The site on this Type I restriction enzyme R protein N-terminal domain-containing protein, from an Armatimonadota bacterium, posed a problem of mixed chemistry. Its helices displayed hydrophobic and charged side chains together, and covering the former can deprive the latter of water. Every structure and outcome described here was predicted by computation, and none was measured.

Target sequence: MELSASEQDESTLPVKPPSAQMKRNFSGLSLKEAMRYTGQTDFLSWEIKAEPRPPSAFLSEALRRFDSFSLTNSEAAKLLLIDILLTETMPQFPRLRVWKGEPLESVTLTGIADYLLAPKRAFVETPLLCAVEAKRDDFAQGRAQCVAEMAACRGVNEADGHRIDVYGVVSNGQGWEFYRLAHAGGVYVTELYTMKFLPQLLAALHHVCAACERNIP

Starting minibinder, 65 residues: MRRRRRRRFDPDDPELVDAFDAFLDALSELAEQGGLDDDEFVREIWQSPAYQEFMALFQEYMARR

Here is the predicted structure of the unmutated complex.
Amino acid sequence: MELSASEQDESTLPVKPPSAQMKRNFSGLSLKEAMRYTGQTDFLSWEIKAEPRPPSAFLSEALRRFDSFSLTNSEAAKLLLIDILLTETMPQFPRLRVWKGEPLESVTLTGIADYLLAPKRAFVETPLLCAVEAKRDDFAQGRAQCVAEMAACRGVNEADGHRIDVYGVVSNGQGWEFYRLAHAGGVYVTELYTMKFLPQLLAALHHVCAACERNIP
Amino acid sequence: MRRRRRRRFDPDDPELVDAFDAFLDALSELAEQGGLDDDEFVREIWQSPAYQEFMALFQEYMARR
Repeated sequence: MELSASEQDESTLPVKPPSAQMKRNFSGLSLKEAMRYTGQTDFLSWEIKAEPRPPSAFLSEALRRFDSFSLTNSEAAKLLLIDILLTETMPQFPRLRVWKGEPLESVTLTGIADYLLAPKRAFVETPLLCAVEAKRDDFAQGRAQCVAEMAACRGVNEADGHRIDVYGVVSNGQGWEFYRLAHAGGVYVTELYTMKFLPQLLAALHHVCAACERNIP
Repeated sequence: MRRRRRRRFDPDDPELVDAFDAFLDALSELAEQGGLDDDEFVREIWQSPAYQEFMALFQEYMARR
């Protein structure tokens, strides 16, 4: 008798409770794990081709005052820079809204998005267009969370009949990376944009917001 | 000493400049209090009237351009 112990008749095994459907939290994933939810194993290079956009007179003054402002809390500095640059850009896109601290849940993933771009409605509705991750001094952790959030947005969108590209942003206020999870496949990422080249950064942000707004039916 | 002239203090919307200054004051005040972790600090800022007024005026300023 050469039967394996694992063939001790399945009827003799303890009855297992049904497997709970376990959703992974965005904050608990490595980058490798997060990329698996996109169906991709590697990043592709993305060059945003857009004309530099000069900052508004107010933004220029606000940033000058920020440089002279003594601020010891890194979250406040990140908040100010990210919120200011989003507000410099987003009002040009009247169909978009920035949703802050929103829960985001797909079949396989769950968590809170720092910022989520979605249609300007009374409540968050599909299509979910862009996930923005802040509060990370280490871009590696921010990348993992952002990639997972993009995959979650895609899953929610597809379940509701939207087959669109989903965008992502990872920023610590000073540095900005832009992501695109293409519907046809592929995760694209830009080179780092920085506050030192503000017109180029504003152009990239404007490009992403415009692409997001075009995806609203 | 007379105040220095600051040409960059005079954008088209002095109400927005005043609201930004009020927000910076509120931010400094909250930072000086201490005792909040990063998530609590951000939440307090987002809920503060000074932040909300500043952001509303900034959005209006950008929408007019």

Each candidate was made from, and compared with, the current lead, meaning the best design so far. Residues belong to the binder unless assigned to the target.

## Candidate 1

Pro11 to Val with Phe58 to Tyr ranked better than the start and became the current lead. In the N-terminal loop, proline had only grazed target Phe58, whereas valine rested against target Ala57 and Phe58. On helix 3, tyrosine kept the old ring's contacts while its hydroxyl allowed a hydrogen bond to target Glu88. Either substitution could have helped.

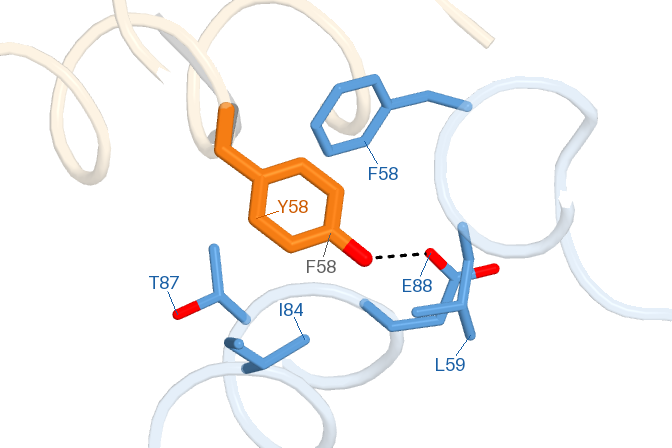
Phe58 to Tyr (old side chain gray, new orange) beside target Phe58, Ile84, Thr87 and Glu88 (blue). Dashes in these pictures mark polar contacts in a single prediction; some don't hold up in repeat predictions, and the text doesn't count them.

## Candidate 2

Phe9 to Trp and Met62 to Ile left the ranking about level and were not kept. The larger loop ring reached target Phe58, Glu61 and Arg65, where phenylalanine had lacked a stable partner. On helix 3, isoleucine retained target Glu88 and Pro91 but lost target Ser56.

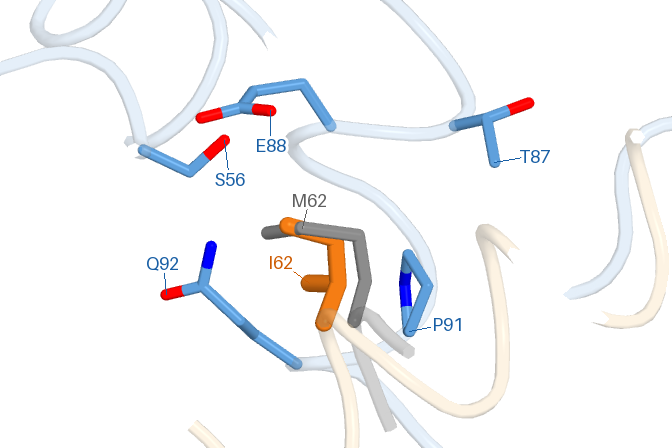
Met62 to Ile near target Ser56, Glu88 and Pro91.

## Candidate 3

Phe23 to Glu with Tyr61 to Trp brought a large predicted loss. On helix 1, glutamate gave up a hydrophobic contact with target Leu80. On helix 3, tryptophan touched more residues but lost tyrosine's hydrogen bond to the backbone of target Phe58. The whole binder also sat differently, which obscured the cause.

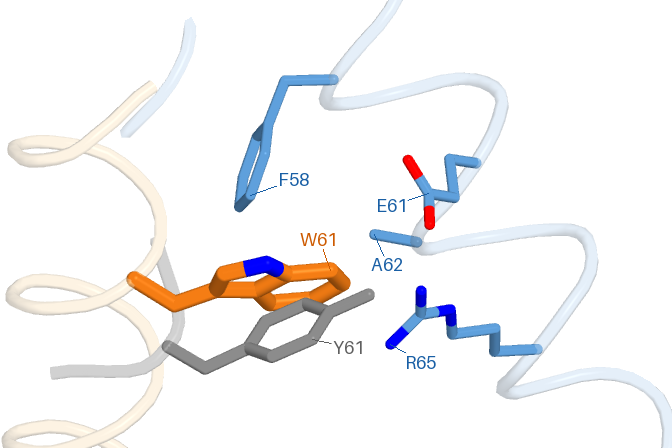
Tyr61 to Trp near target Phe58, Glu61, Ala62 and Arg65, with the old binder overlaid on the new pose.

## Candidate 4

Ser28 to Trp and Met62 to Trp ranked worse. Where serine had brushed target Phe69, Trp28 covered target Phe69 and Leu71, and Trp62 added a hydrogen bond to target Glu88. Repulsion may have outweighed these additions, since Arg5 approached target Arg65 and Asp39 approached target Asp114.

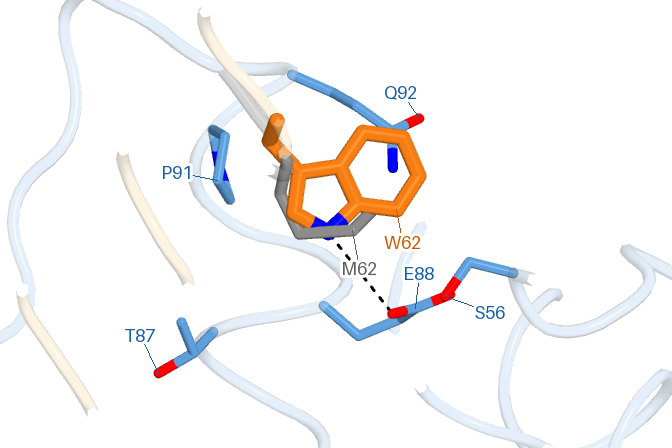
Met62 to Trp near target Ser56, Glu88 and Pro91.

## Candidate 5

Ile45 to Phe with Met55 to Gln made little predicted difference, so the current lead stayed. On helix 2, phenylalanine extended the contact with target Leu80 to target Leu79 and Asp83. Glutamine formed hydrogen bonds with methionine's former neighbors, target Asp83 and Thr87. Trp46, however, lost its own bond to that aspartate, perhaps cancelling any benefit.

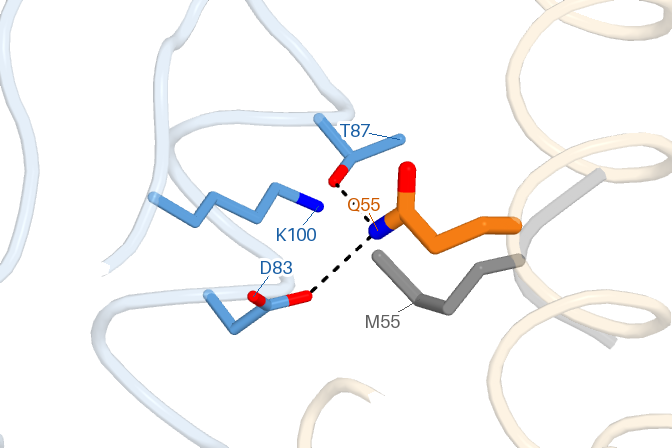
Met55 to Gln beside target Asp83 and Thr87.

## Candidate 6

Trp46 to Arg and Met62 to Ile gave a predicted gain, and both entered the current lead. On helix 2, arginine replaced tryptophan's hydrogen bond to target Asp83 with a salt bridge and formed a hydrogen bond to target Tyr115. Ile62 again lost target Ser56. Charge pairing was a plausible explanation, although neither substitution was tested alone.

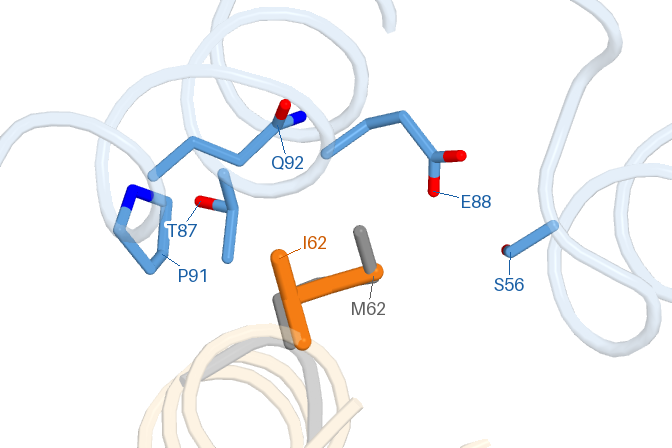
Met62 to Ile with target Ser56, Glu88 and Pro91.

## Candidate 7

Phe9 to Arg with Val11 to Ile ranked much like the current lead and was set aside. Phenylalanine had by now settled against target Glu61 and Arg65, and arginine held neither. Isoleucine preserved valine's contacts with target Ala57 and Phe58. The ring at position 9 thus seemed dispensable.

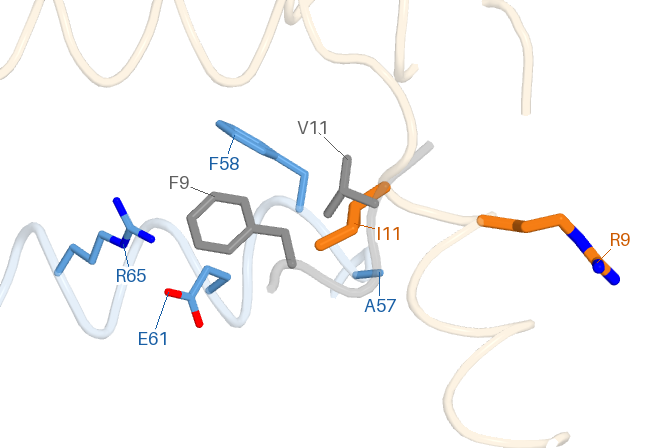
Val11 to Ile and Phe9 to Arg near target Ala57, Phe58, Glu61 and Arg65.

## Candidate 8

Phe20 to Glu and Arg46 to Lys ranked far worse. The binder could not be placed reliably, so only the old contacts offered clues. Phe20, on helix 1, had covered target Phe58, Ala62 and Arg65, where a carboxylate would probably be costly to bury. Lysine kept arginine's charge but offered fewer hydrogen-bond donors.

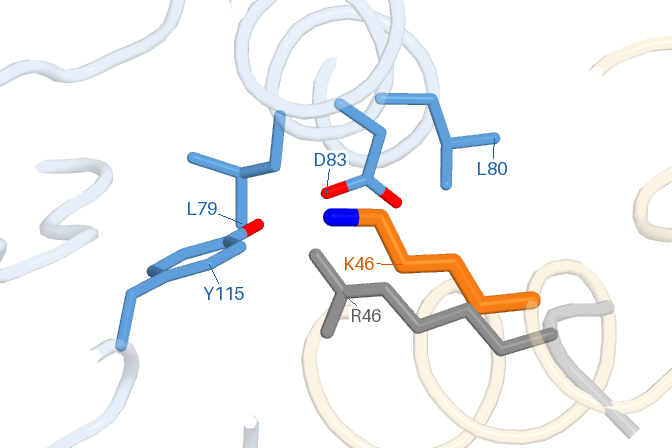
Arg46 to Lys, overlaid on the earlier pose, near target Asp83 and Tyr115.

## Candidate 9

Asp21 to Gly with Ala63 to Ser was roughly neutral and was not carried forward. Glycine removed helix 1's salt bridge to target Arg65, while position 63 still only skimmed target Pro91. That bridge apparently contributed little, as often happens when water competes for both charges.

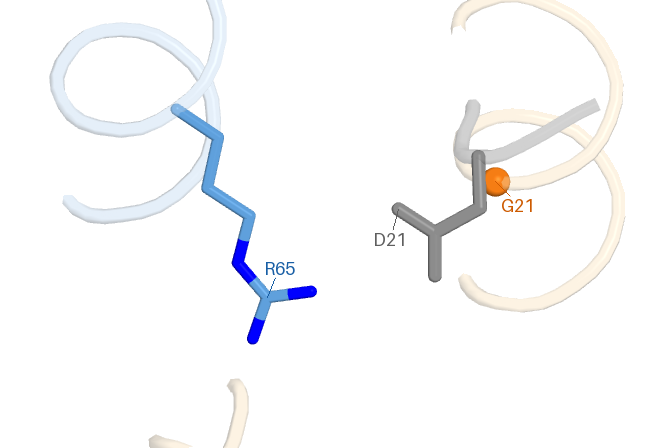
Asp21 to Gly opposite target Arg65.

## Candidate 10

Phe41 to Met and Arg46 to Trp produced a predicted loss. Methionine dropped a marginal helix 2 contact with target Ala76. Tryptophan lay against target Lys100 and Tyr115 but reduced the salt bridge with target Asp83 to a hydrogen bond. This strengthened the case for arginine without isolating it.

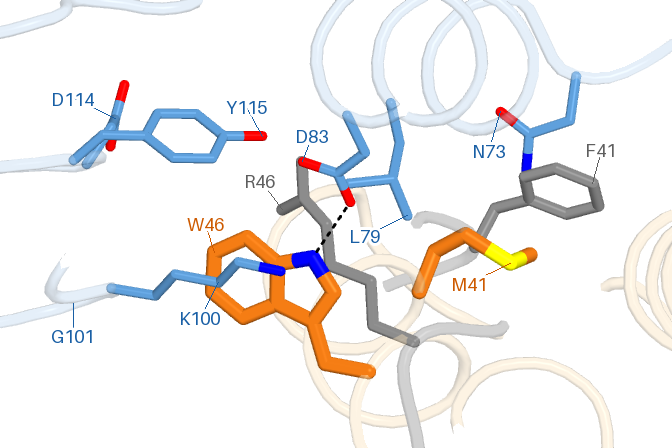
Arg46 to Trp and Phe41 to Met with target Asn73, Asp83, Lys100 and Tyr115.

## Candidate 11

With Asp10 to Leu and Ile45 to Leu, the design ranked worse. The loop lost a faint contact with target Ala57, and position 45 still met target Leu80. These small differences explained little, although Phe23 and Leu27 both lost target Phe66, suggesting a shift of helix 1.

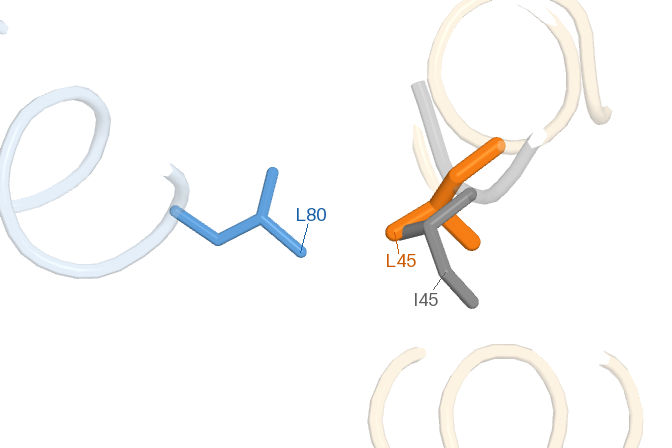
Ile45 to Leu beside target Leu80.

## Candidate 12

Leu16 to Arg with Ser28 to Asp led to a large predicted loss. On helix 1, arginine still touched target Phe58, and aspartate met target Phe69 more fully than serine had. Both set charges against nonpolar rings, a likely penalty. Around target Phe58, Phe20's contact and Tyr61's hydrogen bond also disappeared.

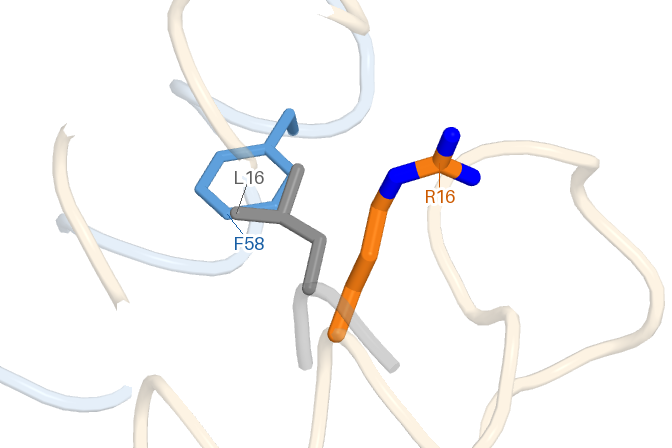
Leu16 to Arg beside target Phe58.

## Candidate 13

Phe41 to Tyr and Met55 to Tyr ranked worse. Tyr41 sat more firmly on target Ala76, and Tyr55 kept methionine's partners while adding a hydrogen bond to the backbone of target Ile84. Phe23 and Leu27 again parted from target Phe66, so the extra bulk may have disturbed the fit elsewhere.

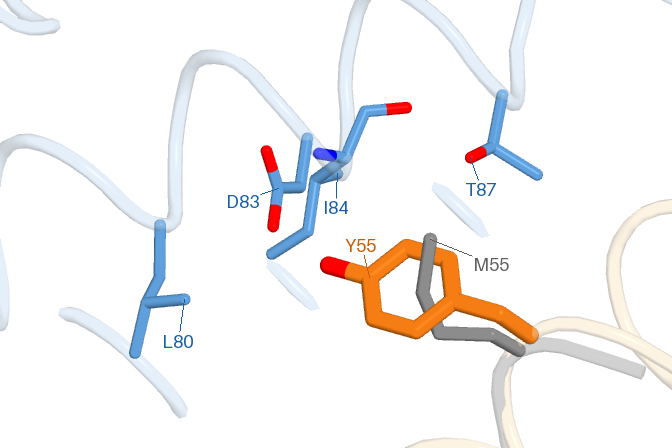
Met55 to Tyr near target Asp83, Ile84 and Thr87.

## Candidate 14

For Asp10 to Arg with Leu16 to His, the predicted loss was large. Arginine lost aspartate's light touch on target Ala57. Histidine, more polar than leucine, no longer held target Phe58, and neither did Val11. Uncovering that ring probably contributed.

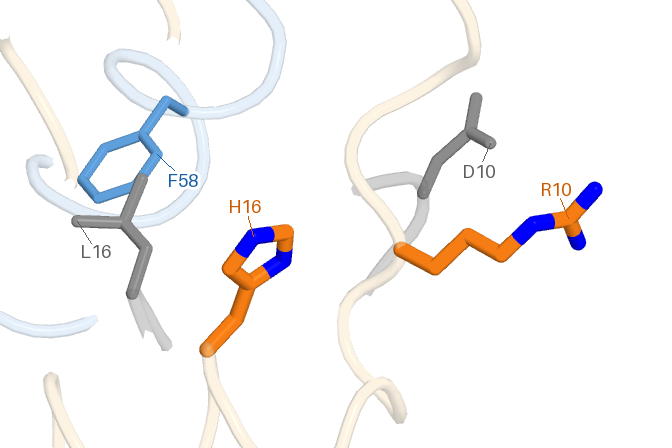
Leu16 to His and Asp10 to Arg near target Phe58.

## Candidate 15

Leu16 to Arg and Asp21 to Gln ranked far worse. Arginine remained against target Phe58, but Tyr61's backbone hydrogen bond vanished again. Neutral glutamine could not keep the salt bridge to target Arg65. Because candidate 9 had tolerated losing that bridge, position 16 was the likelier cause.

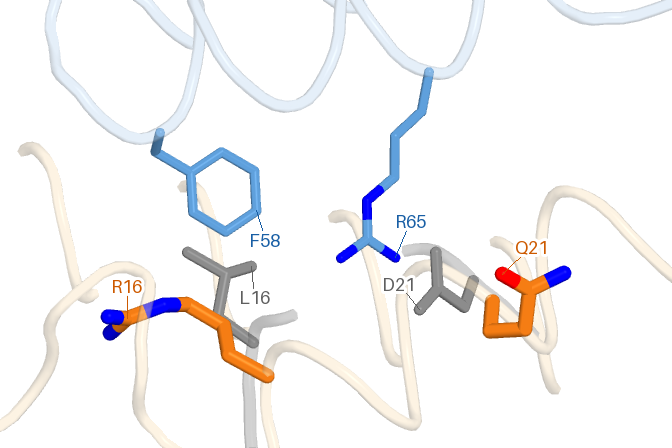
Leu16 to Arg and Asp21 to Gln with target Phe58 and Arg65.

## Candidate 16

Tyr58 to Trp with Tyr61 to Lys resulted in a steep predicted loss. Tryptophan added target Leu59 but gave up the hydrogen bond to target Glu88. Lysine made no lasting contact, leaving target Phe58 without Tyr61's ring or hydroxyl. Either change could have been costly.

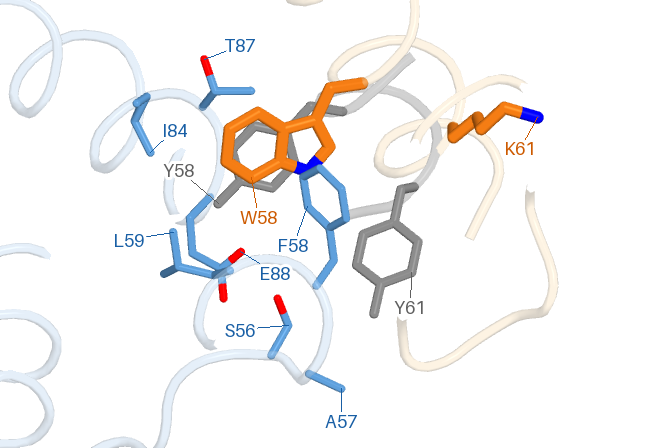
Tyr58 to Trp and Tyr61 to Lys near target Phe58, Leu59 and Glu88.

## Candidate 17

Leu27 to Phe and Phe41 to Leu ranked about even with the current lead, which was retained. On helix 1, phenylalanine kept target Phe69 and Leu80, trading target Phe66 for target Leu71, Ala76 and Ala77. Leu41 made fuller contact with target Ala76. The new hydrophobic contacts may have compensated for the lost ones.

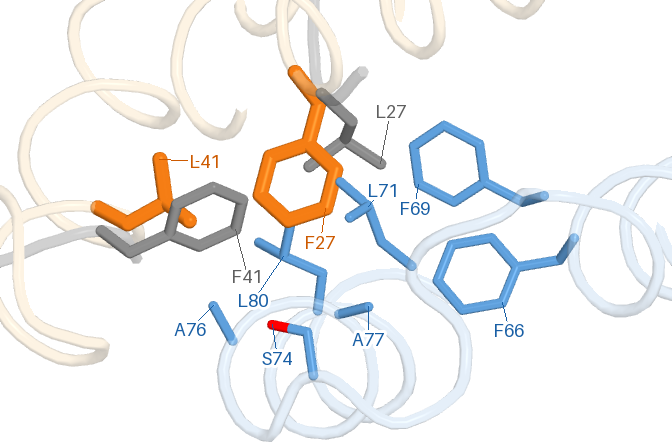
Leu27 to Phe and Phe41 to Leu among target Phe66, Phe69, Ala76 and Leu80.

## Candidate 18

Tyr58 to Ile with Tyr61 to Ser ranked far worse. Isoleucine retained target Phe58 and Thr87 but lost target Ile84 and Glu88, while serine found no stable partner. Both tyrosine hydrogen bonds were gone, and the smaller side chains presumably covered too little surface.

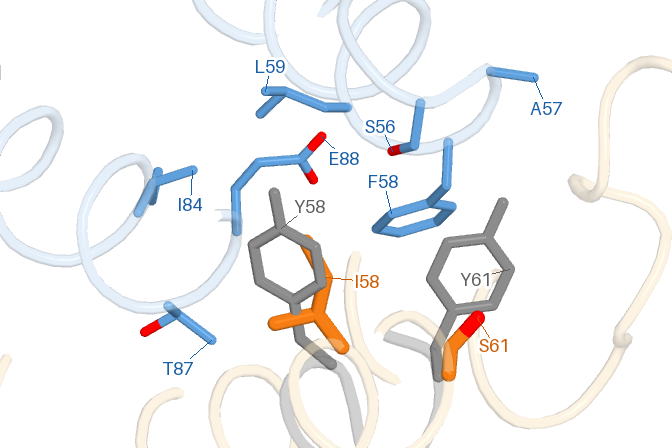
Tyr58 to Ile and Tyr61 to Ser near target Phe58, Ile84, Thr87 and Glu88.

## What the predictions favored

The best design overall was candidate 6, which carried Pro11 to Val, Trp46 to Arg, Phe58 to Tyr and Met62 to Ile. It ranked better than the start, and its interface was predicted with confidence.

Final sequence: MRRRRRRRFDVDDPELVDAFDAFLDALSELAEQGGLDDDEFVREIRQSPAYQEFMALYQEYIARR

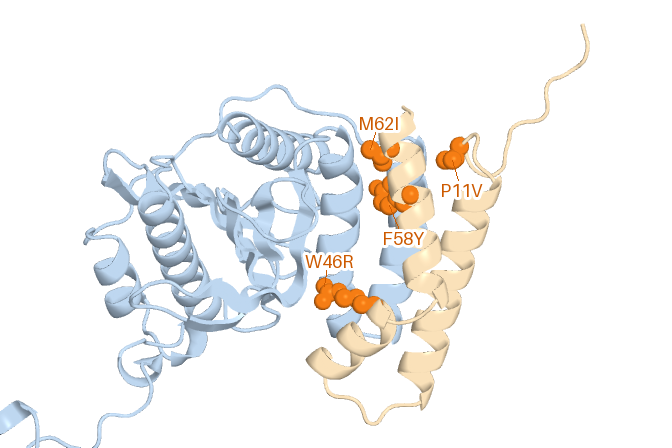
The final complex, with the target pale blue, the binder pale orange and side chains that differ from the start as orange spheres.

The predictions favored a hydrophobic enclosure around target Phe58, built from aliphatic Val11 and Leu16 and aromatic Phe20, Phe54, Tyr58 and Tyr61. Tyrosine appeared to suit positions 58 and 61 by supplying both a ring and a hydrogen bond. Nonpolar Phe23, Leu27 and Ile45 covered a second patch around target Phe66 and Leu80. Beside it, target Asp83 was paired with positively charged Arg46 and a hydrogen bond from Tyr51.

Positions 9, 21 and 62 seemed more tolerant. Although paired substitutions limited the blame on any one residue, the predictions argued against charged or polar side chains at 16, 20 and 23, against replacing Tyr61, and against added bulk that brought like charges together or disturbed helix 1.